# Design review of a nanobody against ClpS

The target was the ATP-dependent Clp protease adapter protein ClpS from Marinobacter nauticus.

Target sequence: MRTIENSLLVFNQGEDEQPGRHEGVSVAPEKPALKRPARYRVVLLNDDYTPMDFVVDVLMKFFAMNEEKATQVMLLVHTQGKAVCGVYTRDIAETKAAQVNQYSSECEHPLLCEIERAD

Starting nanobody, numbered sequentially along the chain: EVQLVESGGGLVQPGGSLRLSCAASGFSLKGYLMSWVRQAPGKGLEWIGRIWAGGVTSYNPSLKSLVTISRDNSKNTLYLQMNSLRAEDTATYYCARAVYRILSGGLGYKIVFQYWGQGTTVTVSS

Backbone model:
Amino acid sequence: MRTIENSLLVFNQGEDEQPGRHEGVSVAPEKPALKRPARYRVVLLNDDYTPMDFVVDVLMKFFAMNEEKATQVMLLVHTQGKAVCGVYTRDIAETKAAQVNQYSSECEHPLLCEIERAD
Amino acid sequence: EVQLVESGGGLVQPGGSLRLSCAASGFSLKGYLMSWVRQAPGKGLEWIGRIWAGGVTSYNPSLKSLVTISRDNSKNTLYLQMNSLRAEDTATYYCARAVYRILSGGLGYKIVFQYWGQGTTVTVSS
């Protein structure tokens, strides 16, 4: 008898939003806003032909997910049409997407990975 | 057509080792999730382990120290190495191509076997 039950419905809550709010009083001279490198989401897109197990494989191989997490993200790709695999600086996000797309092509699957500006 | 053919079974002494083979045809192993399962006489199926397209493996914890799954994509062949065999390892061994199947209601899944081999029988006997 063999059935693998999905034991995960664990949701990570985002941390609370922290606008730079303290008191409503005047503060010390304003510091320049920190300039941060732009962040990019790496996104997998659903299609009707790529096996779901291959999506799990990609998530483990290129995004350092364990099987449980990779399966959760695969289910989001399937149900929502796409899912975010990670957030990186532009050069890392581009490299990740290219690696995934090349690997998918080598394995003869149409799975597509794209990047989009996060902020 | 998809076909899986296991071989390499036979009689082996307790404490011995054996390597089973699974020759695949009709598809390339490199893009698919593959599993080994076994069925001892009079018992249900027992999952041994699986190997993903990228080569990541996972194993039944009770068997993890005894088995290793590998494959050779150039020969389109999956392997099961078994060591330190015991009488309770007597079974018919099958390779299978596995897929994830979404359960009704959306958030659950199971792994099902789309294609099976005929099996190869291993008997561990002193």

All structures and outcomes here were predicted by computation, and no binding was measured.

Trial 1. Y100->T changed a CDR3 tyrosine that lay against target M52, D53, V56, T71 and M74. The binder bearing it was predicted to underperform the starting design, which remained the parent sequence. Threonine made only a backbone hydrogen bond to target D53, and the binder shifted, bringing its K30 against target C107. A small polar side chain probably covered too little of this methionine-rich patch.

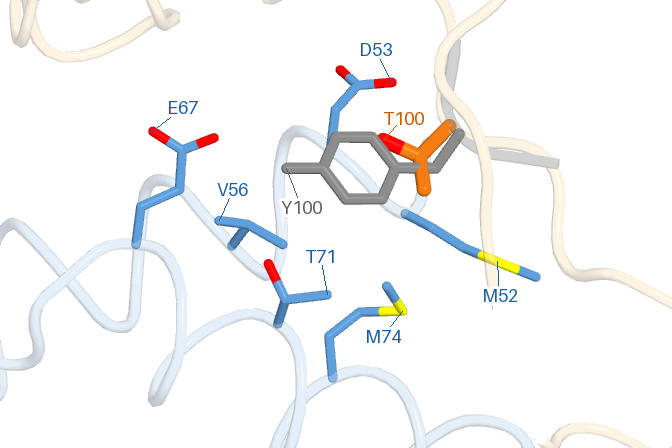
Y100->T near target M52, D53 and M74, with the old side chain gray, the new one orange and target residues blue. Here and below, any dashes link polar atoms that lie close in one sampled model; the discussion ignores those that don't recur across predictions.

Trial 2. W52->R replaced a CDR2 tryptophan that touched target D53, D57, M60 and E67. The variant was modelled to bind about equally and was not kept. Arginine formed salt bridges with target D53 and E67, but the binder moved, losing contacts that included its G54 backbone hydrogen bond to target D57. The charge pairing may only have offset those losses.

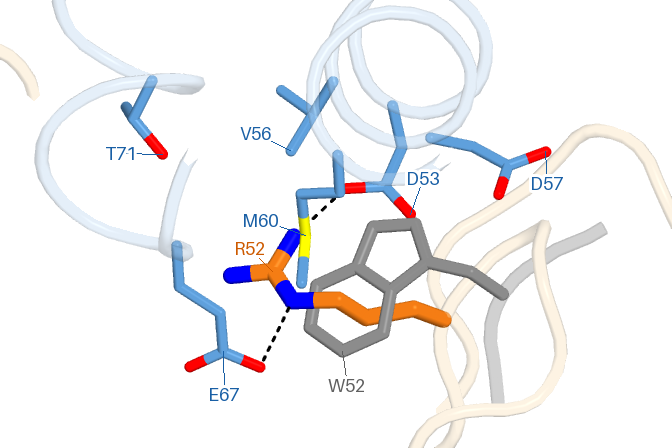
W52->R beside target D53, D57, M60 and E67.

Trial 3. Y100->I changed the same tyrosine that spanned target M52, D53, V56, T71 and M74. With it, predicted affinity rose, and the variant became the parent sequence. Isoleucine retained target M52, D53 and M74, and in the adjusted pose binder I102 also reached M74. Unlike threonine, it apparently offered enough nonpolar surface for the methionines.

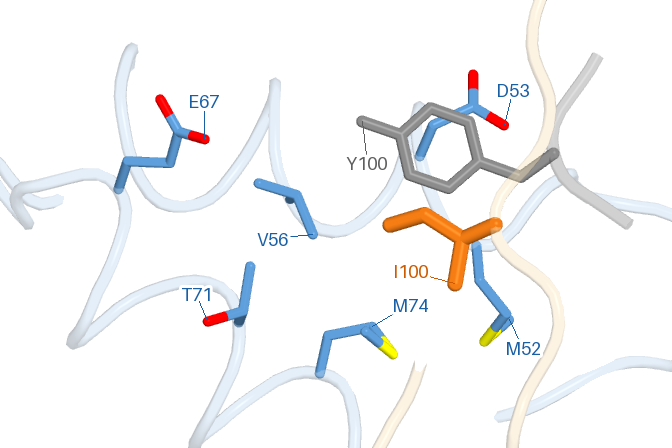
Y100->I among target M52, D53, T71 and M74.

Trial 4. Q114->W altered a CDR3 glutamine with no lasting target contact. The computed verdict on binding was favorable, and the change was carried forward. Tryptophan found no consistent partner at this stage either, although binder Y32 settled against target P51 and H109 while binder I102 left target M74. The benefit may have been indirect, as the residue's own contacts did not explain it.

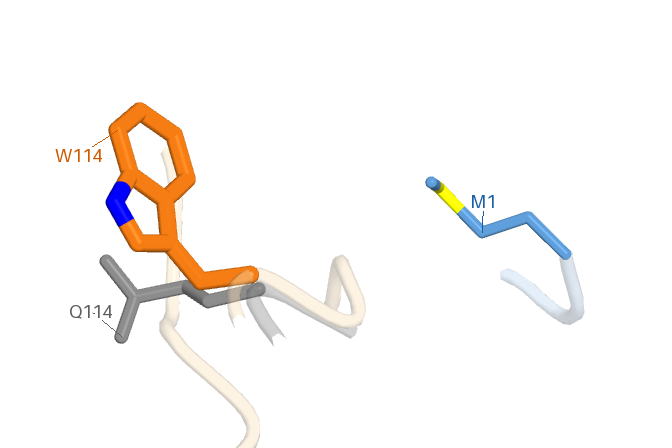
Q114->W with target M1.

Trial 5. G54->Y added a ring to a CDR2 position whose backbone hydrogen-bonded to target D57 and Y103. As a variant of the parent sequence, it was predicted to be about equally effective and was set aside. Tyrosine preserved both bonds and leaned on target D57, M60 and K61. However, binder V56 lost target M60 and binder S58 lost its hydrogen bond to target E67, which plausibly cancelled the gain.

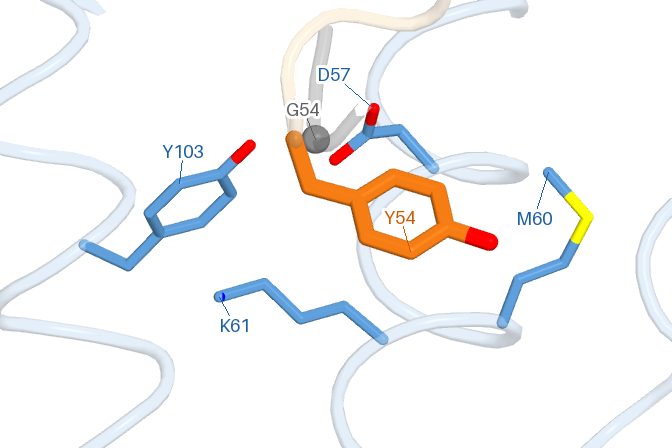
G54->Y beside target D57, M60, K61 and Y103.

Trial 6. L103->G removed a CDR3 side chain that had no stable contact with ClpS. It was expected to leave the binder about as able to bind, and was not adopted. Glycine also stayed clear of the target, while binder K30 gained target C107. The leucine seemed to contribute little to binding.

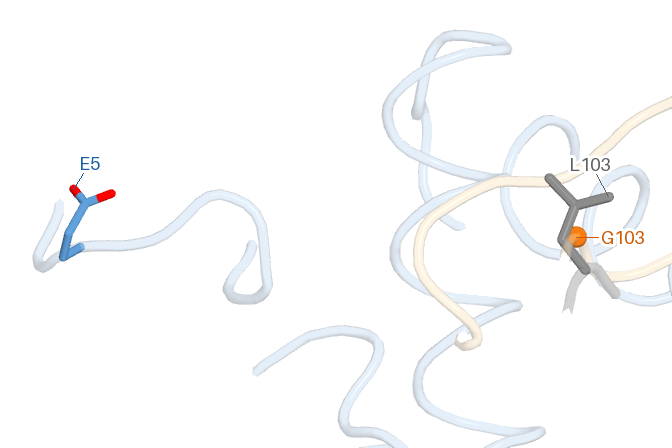
L103->G with target E5.

Trial 7. W52->Y exchanged the tryptophan that now touched target D53, V56, D57, M60 and E67 and hydrogen-bonded to E67. The binder bearing it slightly outperformed the parent sequence in the prediction and took its place. Tyrosine kept all of these interactions except the one with D53, and binder I102 regained target M74. A smaller aromatic with a hydrogen bond donor may have fitted this partly acidic, partly nonpolar surface a little more easily.

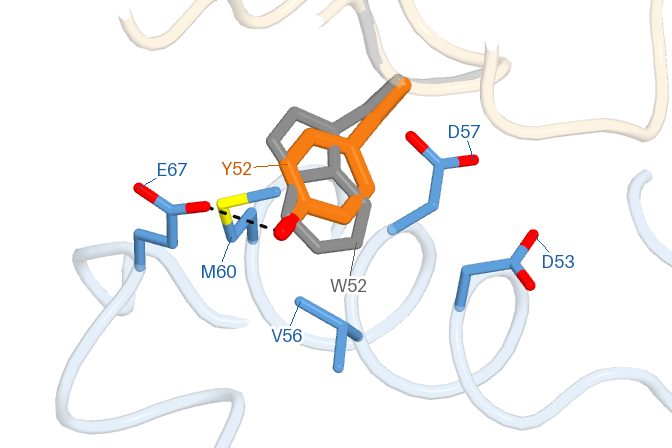
W52->Y among target V56, D57, M60 and E67.

Trial 8. G54->S + S58->F + I102->L altered CDR2 and CDR3 together. Binder G54 had bonded through its backbone to target D57 and Y103, binder S58 had hydrogen-bonded to target E67, and binder I102 had touched target M52, M74, L75 and H78. The variant was modelled to bind better and became the parent sequence. Serine added a hydrogen bond to target D57, phenylalanine covered target M60 and E67, and leucine kept the isoleucine's partners except M74. The pose moved, with binder V56 leaving target M60 and binder K30 and K110 reaching target E108 and E5, respectively. The added bond and aromatic packing were both plausible causes, but this trial alone could not divide the credit.

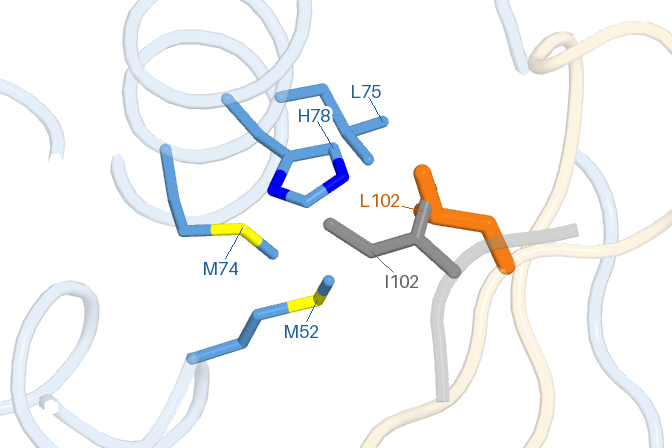
I102->L beside target M52, M74, L75 and H78.

Trial 9. K110->Y replaced a CDR3 lysine resting on target T3 and E5. Predicted affinity stayed about where it was, so lysine was retained. Tyrosine held no persistent contact and binder V112 lost target T3, while binder Y109 took over from L102 against target L75. The lysine's contacts with the target's N-terminal stretch were probably worth little.

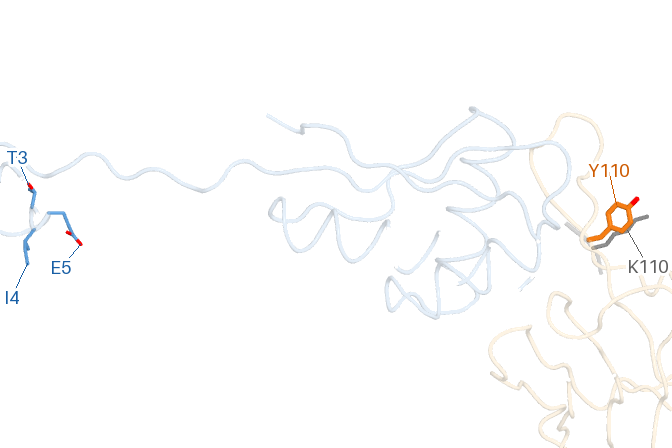
K110->Y near target T3, I4 and E5.

Trial 10. F58->S restored serine where phenylalanine lay across target M60 and E67. The predicted effect on binding was unfavorable, and phenylalanine stayed. Serine recovered its hydrogen bond to target E67 and binder V56 returned to target M60, but contacts elsewhere with target D53, L75 and E5 lapsed. This reversal isolated F58 as useful within the trial 8 combination, probably because a ring against methionine was worth more than a hydrogen bond for which water could compete.

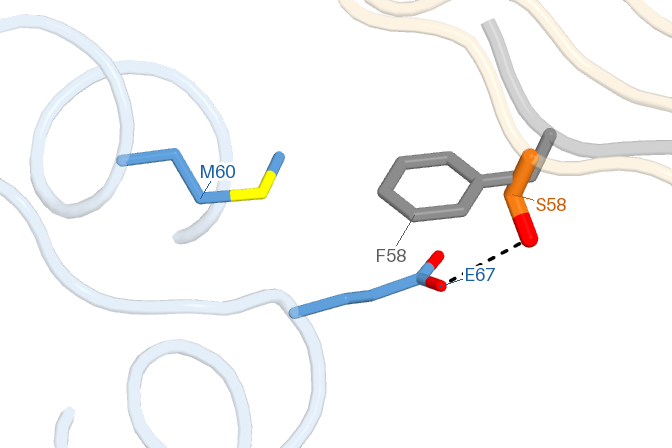
F58->S beside target M60 and E67.

Trial 11. S28->R lengthened a CDR1 residue that only grazed target E108. The result was computed to be about as effective a binder as the parent sequence and was dropped. Arginine formed a salt bridge with target E108, but binder K30 lost its own bridge to that glutamate. One charge pair appeared simply to have displaced another.

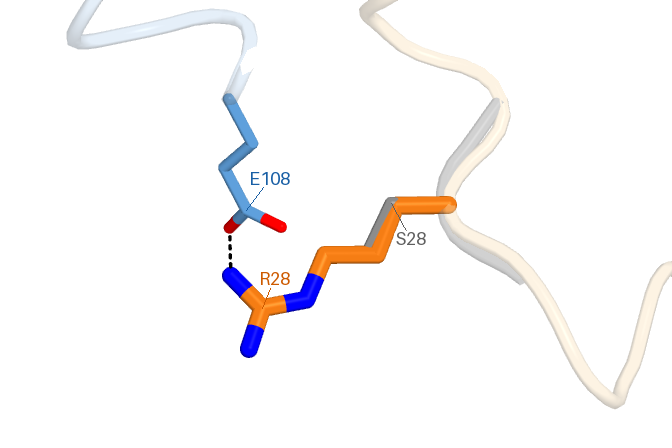
S28->R with target E108.

Trial 12. I100->Y brought back the original tyrosine where isoleucine touched target M52, D53 and M74. It was predicted to leave the binder slightly better able to bind, and was carried forward. The ring added target V56 and T71, with a hydrogen bond to T71 that the starting design had lacked. Since isoleucine had been preferred in trial 3, the intervening changes may have positioned the tyrosine more favorably.

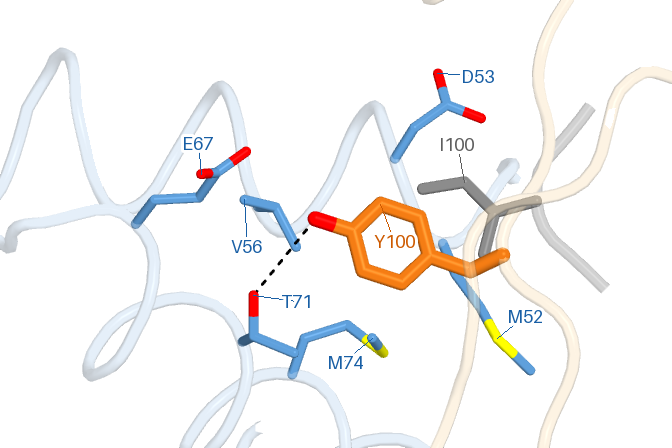
I100->Y among target M52, D53, V56, T71 and M74.

Trial 13. K30->Y replaced a CDR1 lysine that hydrogen-bonded to the backbone of target E106, touched C107 and formed a salt bridge with E108. In the prediction, the binder bearing it performed like the parent sequence, which was retained. Tyrosine stayed against target C107 and hydrogen-bonded to E108, while contacts elsewhere with target I4 and L8 gave way to one with L75. A positive charge seemed unnecessary here.

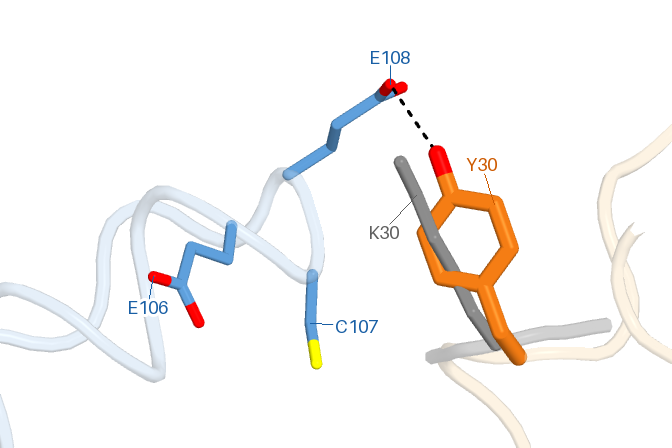
K30->Y beside target E106, C107 and E108.

Trial 14. V99->N put an amide in place of a CDR3 valine that just brushed target D53. The variant was modelled to bind about equally and was not kept. Asparagine was similarly marginal to D53, and the shifted binder again let go of target I4 and L8. The position probably lay too far from the target for polarity to matter much.

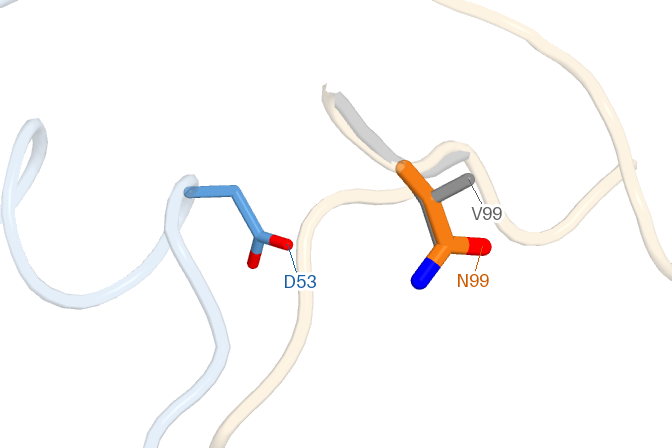
V99->N with target D53.

Trial 15. K30->G removed the lysine side chain that engaged target E106, C107 and E108. Computed affinity was essentially unchanged, and the parent sequence stood. Glycine scarcely reached target C107, and binder L102 lost target M52 and H78, while new hydrogen bonds formed to target R2 and N6. Together with trial 13, this suggested that the lysine was dispensable, although the new contacts may have compensated.

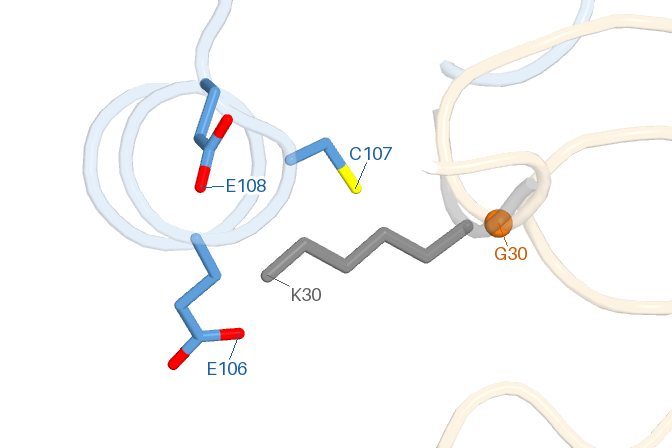
K30->G near target E106, C107 and E108.

Trial 16. R50->N replaced the CDR2 arginine that formed a salt bridge with target E67. The predicted verdict on binding was strongly unfavorable, and arginine was retained. Asparagine touched target L9 instead, and binder W47 and N60 picked up contacts on the target's L8 and L9 stretch, while binder Y100 lost its packing against target T71 and binder Y109 left target L8. The salt bridge probably anchored the interface in a way that these new contacts could not replace.

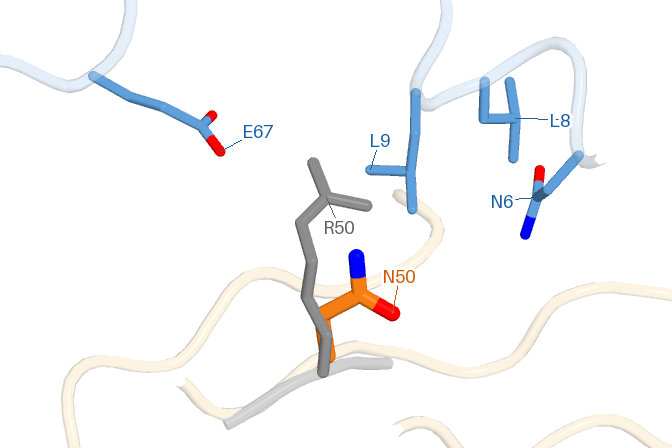
R50->N with target N6, L8, L9 and E67.

The best design emerged from trial 12 and was predicted to bind far better than the start. It carried W52->Y + G54->S + S58->F + I102->L + Q114->W, with position 100 back at tyrosine.

Final sequence: EVQLVESGGGLVQPGGSLRLSCAASGFSLKGYLMSWVRQAPGKGLEWIGRIYASGVTFYNPSLKSLVTISRDNSKNTLYLQMNSLRAEDTATYYCARAVYRLLSGGLGYKIVFWYWGQGTTVTVSS

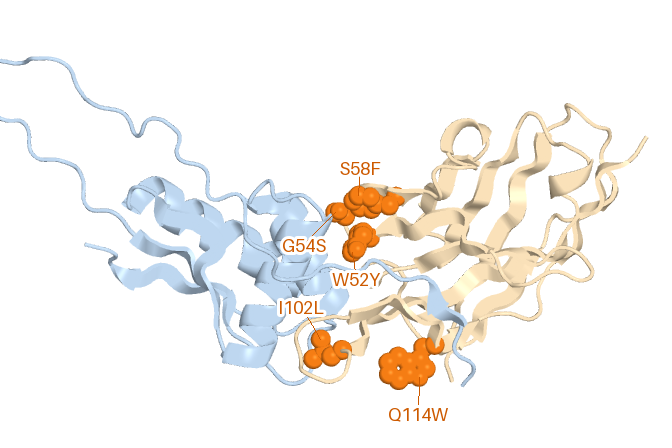
The final complex, with the target pale blue, the binder pale orange and the side chains that differ from the start as orange spheres.

The predictions favored a binder that paired a positive charge with target E67 and covered the nearby methionines with substantial nonpolar side chains. On the binder, that meant arginine at 50, phenylalanine at 58 over target M60, and, by a slight margin, tyrosine at 52. Position 100 needed hydrophobic bulk against target M52 and M74, with tyrosine or isoleucine preferred according to the surrounding sequence. Tryptophan at 114 was also favored and touched target M1 in the final model, though the reason for its benefit remained unclear.

Backbone hydrogen bonds from binder G31 to target H109, L33 to target D53, and position 54 to target D57 and Y103 were present in both the starting and final designs. Binder S54 and L102 belonged to a favored combination but were never tested singly. The predictions argued against smaller polar residues at binder positions 50, 58 and 100. They showed little return from the changes tried at 28, 30, 99, 103 and 110, or from new contacts that came at the expense of existing ones.